The site on the POTRA domain of the cell division protein FtsQ, from Thioalkalivibrio sp., posed a problem of mixed chemistry. Its helices and loops set acidic and basic side chains beside nonpolar ones, so a binder had to cover greasy surface without stranding charges away from water.

Target sequence: LPIGSIQITGEPRHADTDAILERVRAHAPGFVGTDLEVLREELQAMPWVDAVQLRRRWPDTLEVHVTEP

Starting antibody Fv: VH: EVQLVQSGAEVKKPGESLKISCQAFGYSSTDYAIEWIRQMPGQGLEWIGLIKLERLKANYNENFKGQATLSADKSSSTAYLQWSSLKASDTAMYFCARNSGEPGESEILHYWGQGTMVTVSS VL: DVVMTQTPLSLPVTPGEPASISCTSGQSLLYSSGNSYLHWYLQKPGQSPKLLIYKASNRVSGVPDRFSGSGSGTDFTLKISRVEAEDVGVYFCSQRLLNTVTFGQGTKLEIK

In silico complex, binder last:
């Protein structure tokens, strides 16, 4: 089951949201099978990303809440 | 207006340690992460890693883990590169760099310091 | 690590003539947004690298329009329509897929 949508919240002002989306797509091939802790660590390695909270929103939405410094 | 000023050139012997600095000046809202790149004489560029000033968390190029240590002093907007047990092959120009802080450009290295030449010889 | 391969490594050019530098990545740099995250830097003799082109084709403010970038996915080109003496230096392509930055080997542009 693929991810139907990715919602970025936290209103990032500096972080590259296109890059965030690409990392999600690269590390999250399916909605159910994605290891959210691994994805969180990958996103938190990005330069302007301080913290990330990931939530599954049924039926197919992954919410990515970005905290910038 | 954004400026990265690095510490001066160093001459070292094999086995010694290195600590060089990079201080950021200018509009402070864009000082979140400082990245380090080295260039051996006549060679290309190698990314060492980055240090995020807010939580002082570093991410490293796998090739330099165990050799390089990145740290920072958030209050002075200064990043440090430490290198343990230098070898002659660590002779290089060491640069710090950072992004512009513009939306969508946070992964691109817009500003570079002047470089710190480190020479390791007996 | 994503390997970045540049050709040629040495590029002697007569002033006023065009120059072309190729960069090939080992993995696609094309994001689903349609942008290719490939960047070009110039390091003039004795200086730090400076960003010229970002996201394959976007010139940084102040970069002369004789510089242009093109390409998508894995194959990219930097062109200089008419080389001037101030263009000498080493050109590097760069990427940051999956949080690791890699650079091409560099192309040394020289006036012959």
């Amino acid at each position: 089951l693929p991810i139907g949508s990715i919602q970025i919240t936290g209103e990032p002002r500096h972080a590259d949201t296109d890059a965030i989306l690409e990392r999600v797509r690269a590390h999250a091939p399916g909605f159910v099978g994605t290891d959210l802790e691994v994805l969180r660590e990958e996103l938190q390695a990005m330069p302007w990303v301080d913290a990330v909270q990931l939530r599954r929103r049924w039926p197919d939405t992954l919410e990515v809440h970005v905290t910038e410094p | 207006e954004v400026q990265l000023v690095q510490s001066g050139a160093e001459v070292k012997k094999p086995g010694e340690s290195l600590k060089i600095s990079c201080q950021a000046f200018g509009y402070s809202s864009t000082d979140y992460a400082i990245e380090w790149i080295r260039q051996m004489p006549g060679q290309g560029l190698e990314w060492i890693g980055l240090i995020k000033l807010e939580r002082l968390k570093a991410n490293y190029n796998e090739n330099f883990k165990g050799q390089a240590t990145l740290s920072a002093d958030k209050s002075s907007s200064t990043a440090y590169l430490q290198w343990s047990s230098l070898k002659a092959s660590d002779t290089a120009m060491y640069f710090c760099a950072r992004n512009s802080g513009e939306p969508g450009e946070s992964e691109i290295l817009h500003y570079w310091g002047q470089g710190t030449m480190v020479t390791v010889s007996s | 690590d994503v390997v970045m391969t540049q050709t040629p490594l040495s590029l002697p050019v007569t002033p006023g003539e065009p120059a072309s530098i190729s960069c090939t990545s080992g993995q696609s740099l094309l994001y689903s947004s349609g942008n290719s995250y490939l960047h070009w830097y110039l390091q003039k003799p004795g200086q730090s690298p400076k960003l010229l082109i970002y996201k394959a084709s976007n010139r940084v403010s102040g970069v002369p329009d004789r510089f242009s970038g093109s390409g998508s996915g894995t194959d990219f080109t930097l062109k200089i329509s008419r080389v001037e003496a101030e263009d000498v230096g080493v050109y590097f392509c760069s990427q940051r897929l999956l949080n690791t930055v890699t650079f091409g080997q560099g192309t040394k542009l020289e006036i012959k």

All structures and binding verdicts here came from computation, not measurement. Numbering runs sequentially along each chain, with no antibody scheme. Binder residues are marked heavy-chain or light-chain, and unmarked residues belong to the target. Each design was built on the best one so far, called the reference.

## Design 1

The variant with heavy-chain Y32M+A33I and light-chain R96D+L98Q was predicted to bind far less tightly than the starting reference. Originally, heavy-chain Y32 in CDR-H1 lay against P47, W48 and P69, and heavy-chain A33 against P47. In CDR-L3, light-chain R96 made a backbone hydrogen bond to R23, and light-chain L98 touched H27. The variant could not be placed reliably, so the damage could not be traced.

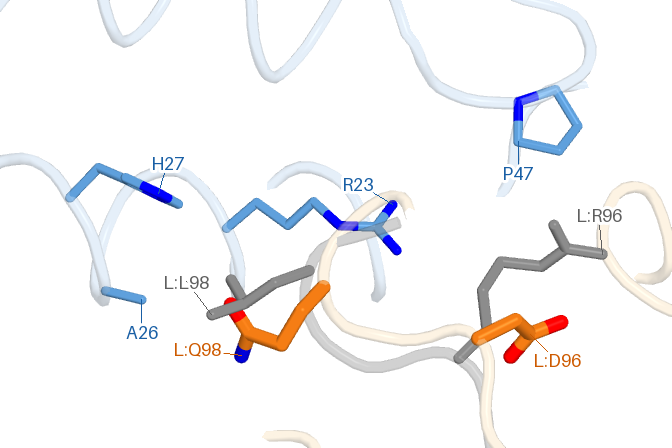
Light-chain R96D+L98Q is shown with R23, H27 and P47, with old side chains in gray, new ones in orange and target residues in blue. Only one of the repeated predictions is pictured each time, with dashes for its possible hydrogen bonds; the text goes by what most predictions agree on, which may be fewer bonds.

## Design 2

For heavy-chain D31R and light-chain N99W, the computed interface was better than that of the reference. Heavy-chain D31 in CDR-H1 had no lasting contact, whereas the longer arginine reached W48 and P69 and hydrogen-bonded to the P69 backbone. In CDR-L3, light-chain N99W gave up hydrogen bonds to R23 and the E42 backbone but stayed against A45, while light-chain L97 and L98 gained backbone hydrogen bonds to R23. Either mutation could have supplied the gain, and both were carried forward.

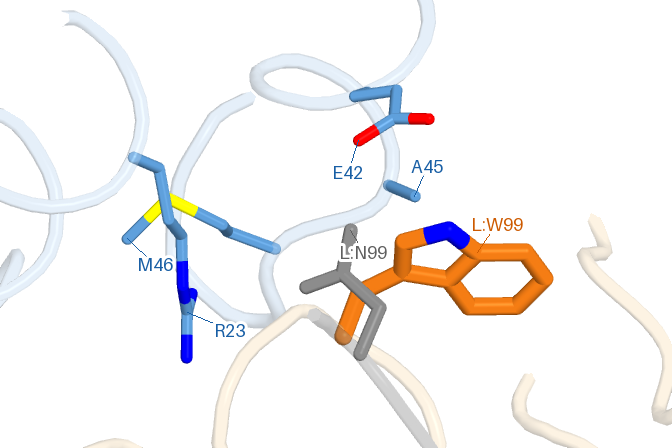
Light-chain N99W is shown with R23, E42, A45 and M46.

## Design 3

On this prediction, heavy-chain Y32R+E35S+E54D with light-chain Y37V made binding weaker. Heavy-chain R32 only grazed W48, where tyrosine had packed, and heavy-chain S35 lost a faint contact with P47. In CDR-H2, heavy-chain E54D exchanged packing against P69 for a position near the like-charged D50. In CDR-L1, light-chain Y37V removed a ring and hydroxyl, ending both packing and hydrogen bonding with D16. Lost contacts and repulsion may both have contributed.

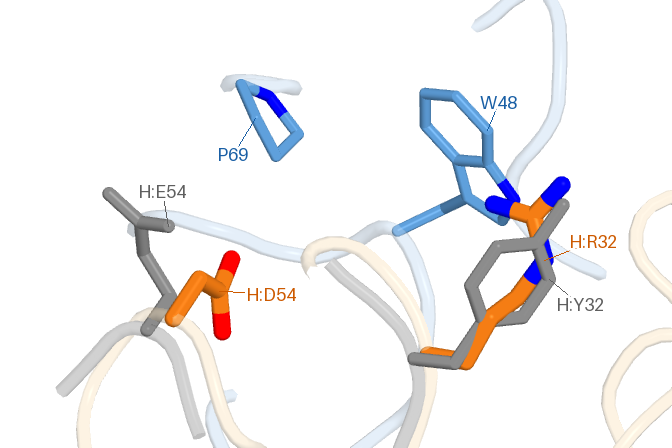
Heavy-chain Y32R+E54D is shown with W48 and P69, with the old binder laid onto the new pose.

## Design 4

Next came heavy-chain E102S and light-chain L98D, predicted to leave binding about the same. Heavy-chain position 102 in CDR-H3 only brushed H14 with either residue. Light-chain L98D kept the backbone hydrogen bond to R23, but lost packing against R23 and H27 and put an acid near E42. A new hydrogen bond from light-chain W99 to E42 may have offset those costs. Neither mutation was kept.

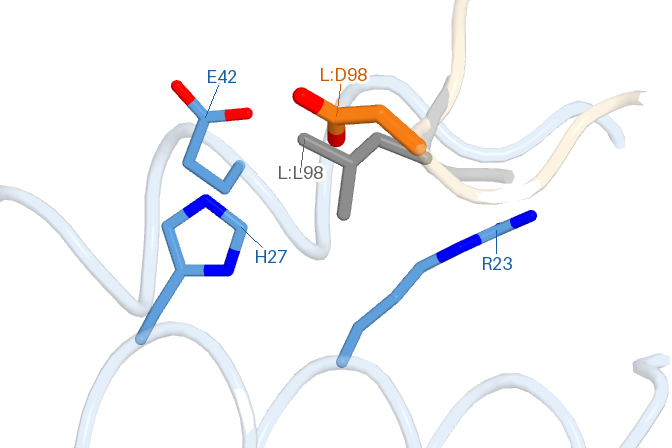
Light-chain L98D is shown with R23, H27 and E42.

## Design 5

The modelled interaction made by the heavy-chain E54R+L109F variant gained strength over the reference. The contacts explained little. Heavy-chain R54 touched P69 less than glutamate had, and heavy-chain position 109 in CDR-H3 had no steady contact before or after, although light-chain R96 now rested on P47. Replacing an acid in the neighborhood of D50 may have improved the electrostatics, or phenylalanine may have steadied its loop. Both mutations were carried forward.

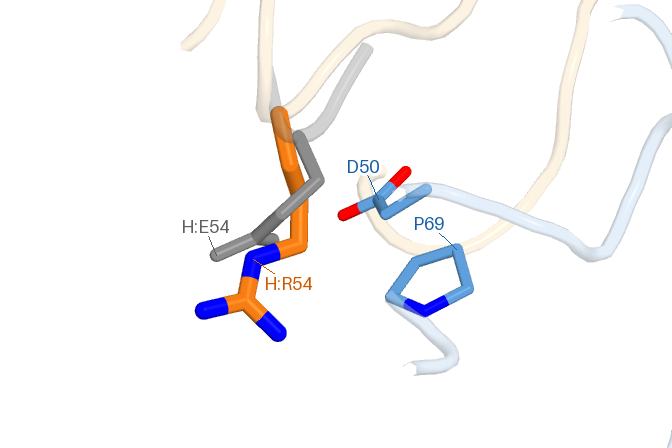
Heavy-chain E54R is shown with D50 and P69.

## Design 6

With heavy-chain L53I+L56G+E107A and light-chain N35S, predicted binding strength was higher than for the reference. Heavy-chain E107 in CDR-H3 had formed a salt bridge with R23 and packed against P47, but also sat near the acidic D16. Alanine removed both charge interactions and only skimmed P47. Light-chain L98 gained packing against A19, E42 and L43, while light-chain R96 and L97 lost backbone hydrogen bonds to R23.

Nonpolar packing thus appeared to replace a polar network. The other mutated positions had little or no target contact, but indirect effects remained possible. All four mutations entered the reference.

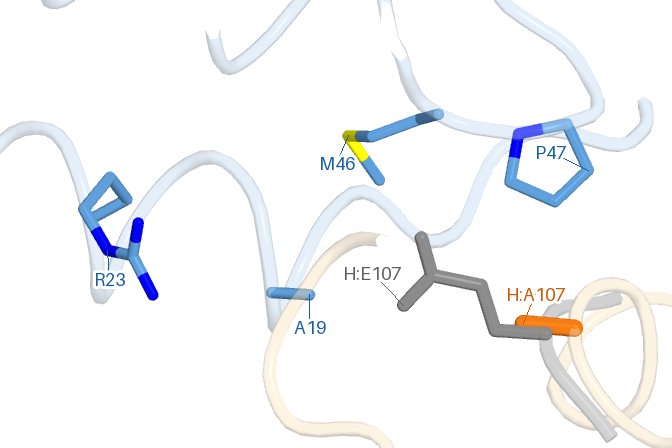
Heavy-chain E107A is shown with A19, R23, M46 and P47.

## Design 7

The heavy-chain R31K+Y32H variant was predicted to bind less tightly than the reference. Both new residues still met W48, but lysine lacked arginine's hydrogen bond to the P69 backbone, and light-chain R96 left P47. Keeping a positive charge and an aromatic ring was apparently not enough, perhaps because lysine lacks arginine's broad hydrogen-bonding tip and histidine offers less surface than tyrosine.

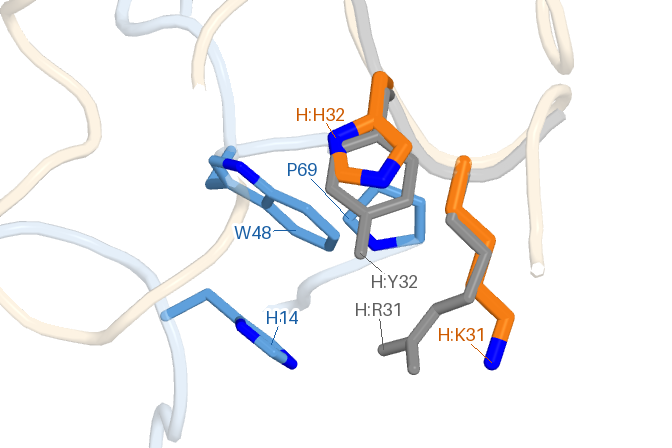
Heavy-chain R31K+Y32H is shown with H14, W48 and P69.

## Design 8

For heavy-chain R31M+G101Y+P103D and light-chain W99L, the computed interface was far worse than that of the reference. Heavy-chain M31 touched P69 but lost the hydrogen bond there and the contact with W48. Light-chain W99 by now covered E42, A45 and M46, whereas the smaller leucine reached only A45. In CDR-H3, heavy-chain D103 lost a faint contact with R13, and heavy-chain G101Y traded a backbone hydrogen bond to H14 for packing against H14 and W48. Heavy-chain N99 and S106 also lost hydrogen bonds, suggesting a disturbed loop.

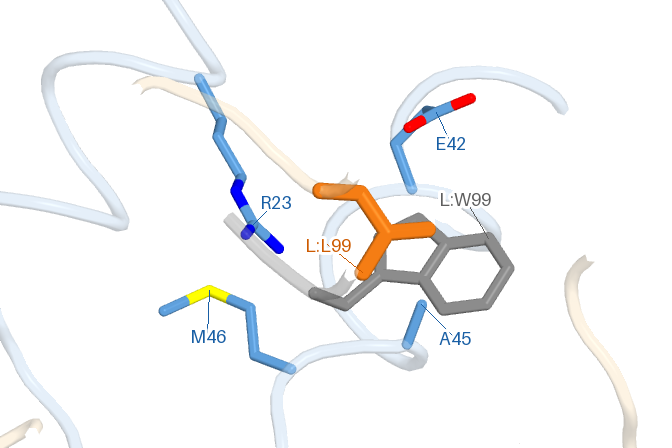
Light-chain W99L is shown with R23, E42, A45 and M46.

## Design 9

On this prediction, light-chain Y31H+L98V made binding much weaker. In the reference, light-chain Y31 in CDR-L1 lay over A19 and E22, and light-chain L98 nestled among A19, R23, E42, L43 and M46. Smaller side chains may have fallen short of these surfaces, but no trustworthy complex emerged to confirm it.

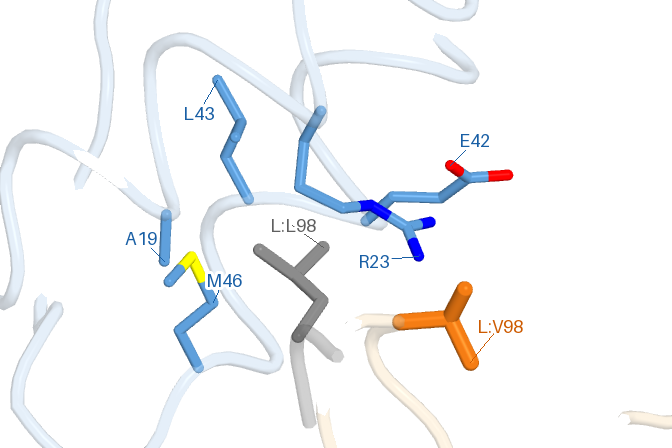
Light-chain L98V is shown with A19, R23, E42, L43 and M46.

## Design 10

Heavy-chain A107F and light-chain L97V followed, with a predicted reduction in binding. The phenylalanine packed against A19, M46 and P47, while light-chain position 97 stayed marginal, brushing R23 instead of A19. However, light-chain L98 lost A19 and L43, and heavy-chain S106 lost its hydrogen bond to the H14 backbone. The ring probably competed for space that the leucine had used well.

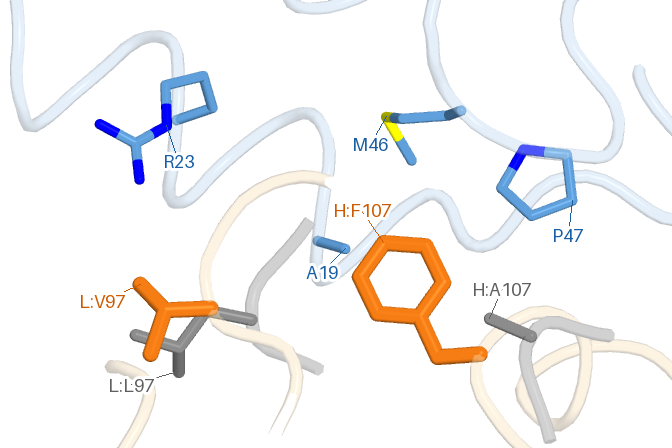
Heavy-chain A107F and light-chain L97V are shown with A19, R23, M46 and P47.

## Design 11

With heavy-chain Y32L and light-chain S32R, the modelled interaction lost much of its strength against the reference. Heavy-chain L32 still met W48, though without an aromatic face. In CDR-L1, light-chain S32R kept the backbone hydrogen bond to E22, lost the one made by serine's hydroxyl, and placed a positive charge against R25. Repulsion was a plausible cost, as was the packing lost by light-chain R96 at P47 and light-chain W99 at E42.

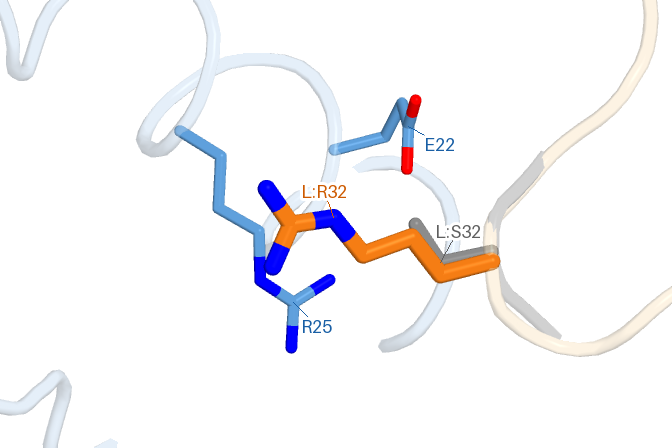
Light-chain S32R is shown with E22 and R25.

## Design 12

Predicted binding strength for heavy-chain R31F+N99W+G101Y+P103Y was far lower than for the reference. Heavy-chain F31 touched P69 without the former hydrogen bond, and heavy-chain Y103 found no steady partner. Heavy-chain N99W exchanged a hydrogen bond to W48 for one to the P47 backbone and packed against both residues, while heavy-chain Y101 hydrogen-bonded to R13 and H14. Yet the binder shifted, and heavy-chain Y32 and S106 came off W48. The added bulk seemed to buy new contacts at the expense of the existing fit.

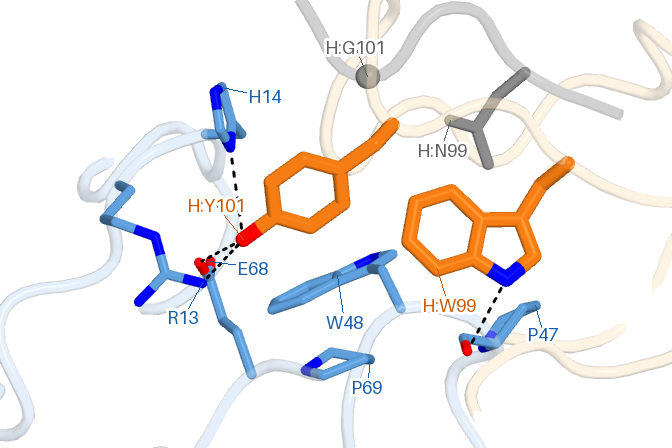
Heavy-chain N99W+G101Y is shown with R13, H14, P47 and W48.

## Design 13

The variant with heavy-chain Y32F+N99D and light-chain S33G+W99M was predicted to bind far less tightly than the reference. The heavy-chain mutations removed a hydroxyl and introduced a charge at positions that had engaged W48. The light-chain mutations removed the serine beside D18 and the broad ring over E42, A45 and M46. With no dependable bound structure, their effects could not be separated.

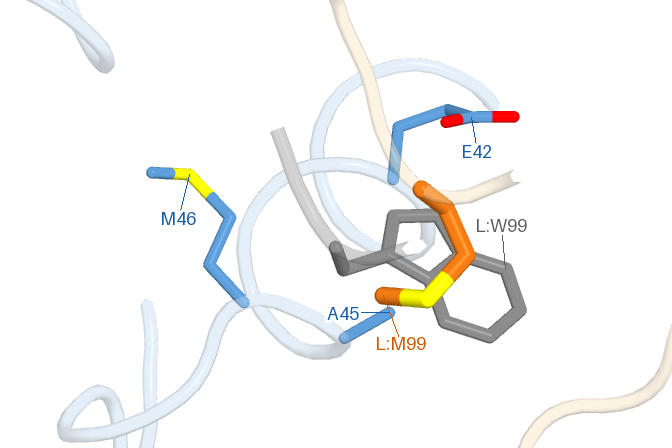
Light-chain W99M is shown with E42, A45 and M46.

## Design 14

For heavy-chain K52H+G101P, the computed interface was far worse than that of the reference. Heavy-chain K52 in CDR-H2 had packed against P47 and hydrogen-bonded to the backbone of Q44, M46 and V49, a task suited to an ammonium group on a long, flexible arm. Histidine merely touched A45. Heavy-chain P101 kept the backbone bond to H14 and met W48, but heavy-chain N99 lost its hydrogen bond to W48. Losing the lysine looked the likelier cause, though it was not tested alone.

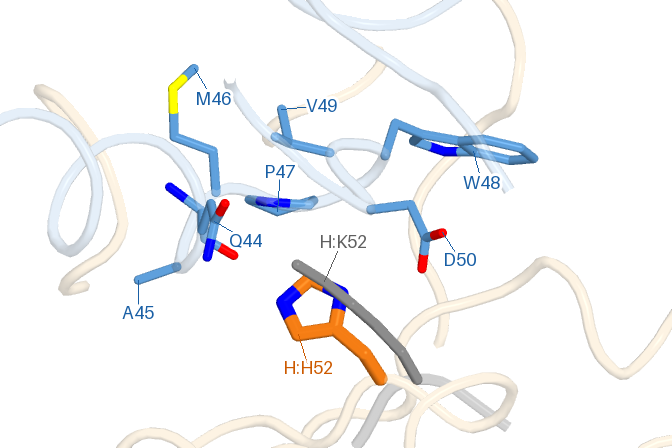
Heavy-chain K52H is shown with Q44, A45, M46, P47 and V49.

## Design 15

On this prediction, heavy-chain N59M with light-chain L98Y made binding much weaker. Heavy-chain N59 in CDR-H2 had rested against A45, and light-chain L98 had fitted among A19, R23, E42, L43 and M46. Tyrosine may have been too large for that space, but the variant's placement was too uncertain to tell.

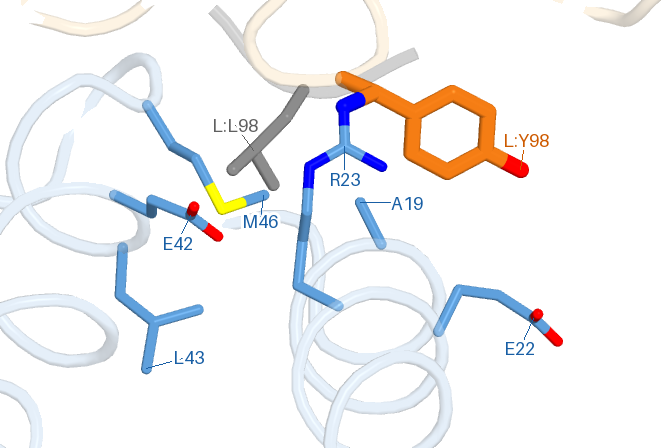
Light-chain L98Y is shown with A19, R23, E42, L43 and M46.

## Design 16

For heavy-chain K52D and light-chain Y31T, the predicted call was greatly reduced binding. Aspartate could not donate lysine's hydrogen bonds to the backbone of Q44, M46 and V49, and threonine lacked the ring that had covered A19 and E22. These remained chemical inferences, since no reliable binding mode was found.

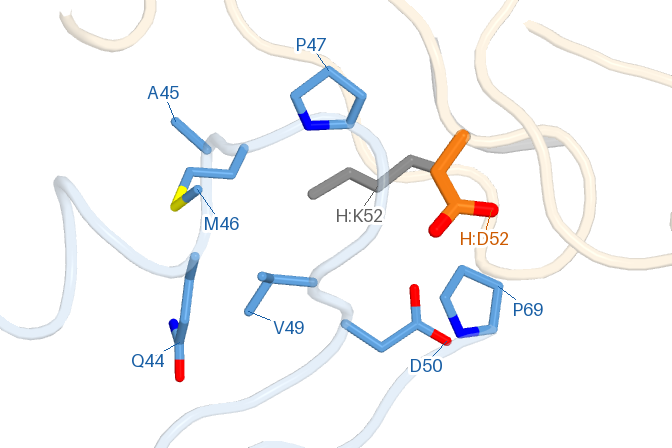
Heavy-chain K52D is shown with Q44, M46, V49 and D50, with the variant laid onto the earlier design's pose.

## Design 17

With heavy-chain E102R+A107E and light-chain L98G+W99N, the modelled interaction roughly kept the strength of the reference. Light-chain G98 surrendered nearly all of leucine's packing, and heavy-chain R102 only brushed H14. However, heavy-chain E107 restored the salt bridge with R23, again near D16, and light-chain N99 hydrogen-bonded to R23 and E42. A polar network apparently stood in for the lost nonpolar contacts. The reference was retained.

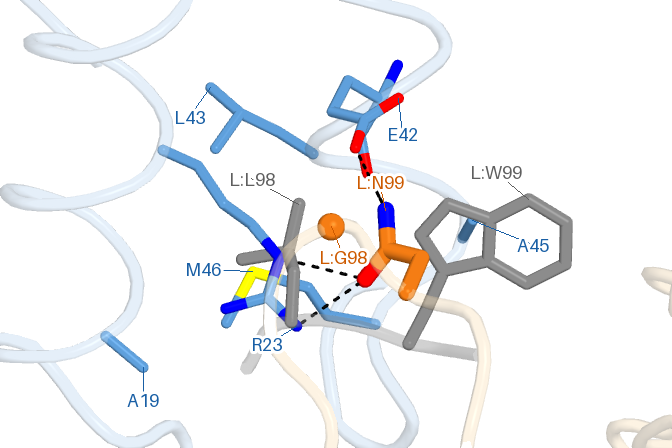
Light-chain L98G+W99N is shown with A19, R23, E42, L43, A45 and M46.

## Design 18

With heavy-chain R31S and light-chain W99N, predicted binding strength was far lower than for the reference. Heavy-chain S31 still touched W48 but lost the bond to the P69 backbone, and heavy-chain S106 let go of H14 and W48. Light-chain N99 lost tryptophan's contact with M46 and again hydrogen-bonded to R23 and E42. Because design 17 had tolerated this asparagine, the loss may have reflected the missing arginine, or a need for partners such as heavy-chain E107.

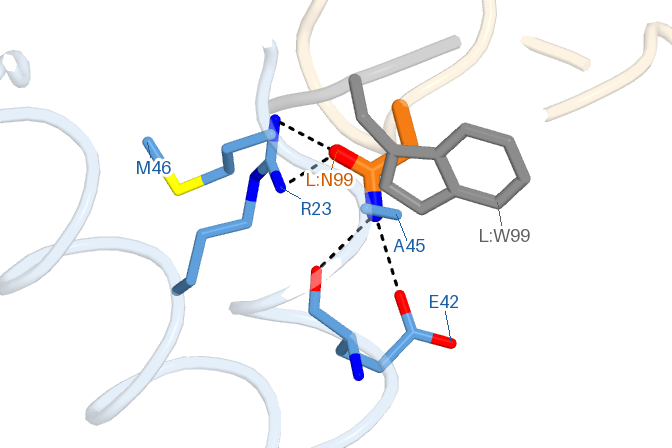
Light-chain W99N is shown with R23, E42, A45 and M46.

## The resulting antibody

The best overall was design 6, predicted to bind far better than the start, with a confidently modelled interface. It carried heavy-chain D31R+L53I+E54R+L56G+E107A+L109F and light-chain N35S+N99W.

Final sequence: VH: EVQLVQSGAEVKKPGESLKISCQAFGYSSTRYAIEWIRQMPGQGLEWIGLIKIRRGKANYNENFKGQATLSADKSSSTAYLQWSSLKASDTAMYFCARNSGEPGESAIFHYWGQGTMVTVSS VL: DVVMTQTPLSLPVTPGEPASISCTSGQSLLYSSGSSYLHWYLQKPGQSPKLLIYKASNRVSGVPDRFSGSGSGTDFTLKISRVEAEDVGVYFCSQRLLWTVTFGQGTKLEIK

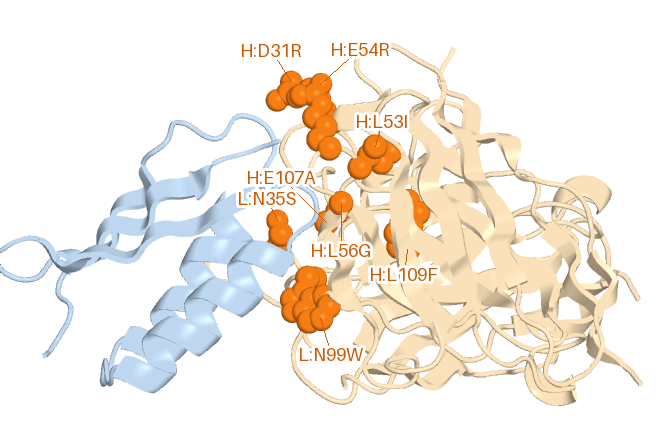
The final complex is shown with the target in pale blue, the binder in pale orange and the side chains that differ from the start as orange spheres.

## What the target wanted

Mutations always came in groups, so each positional preference was an inference. Around W48 and P69, the predictions favored heavy-chain R31 for its reach to the backbone and heavy-chain Y32 for aromatic packing. They favored heavy-chain K52 as a donor to the backbone of Q44, M46 and V49, with heavy-chain R55, never varied, pairing with D50. Compact heavy-chain N99, G101 and S106 supplied hydrogen bonds to W48 and H14. Along D16, A19 and E22, the preferred partners were the rings of light-chain Y31 and Y37 and the small hydroxyl side chain of light-chain S32.

Around R23, E42 and M46, the predictions favored a matched set: nonpolar light-chain L98 and W99 with a small heavy-chain A107, although a polar set built on heavy-chain E107 and light-chain N99 did about as well. They disfavored designs that replaced heavy-chain R31, Y32 or K52, put an acid near D50 or a base against R25, or added large rings at heavy-chain positions 99, 101 and 107 or light-chain position 98.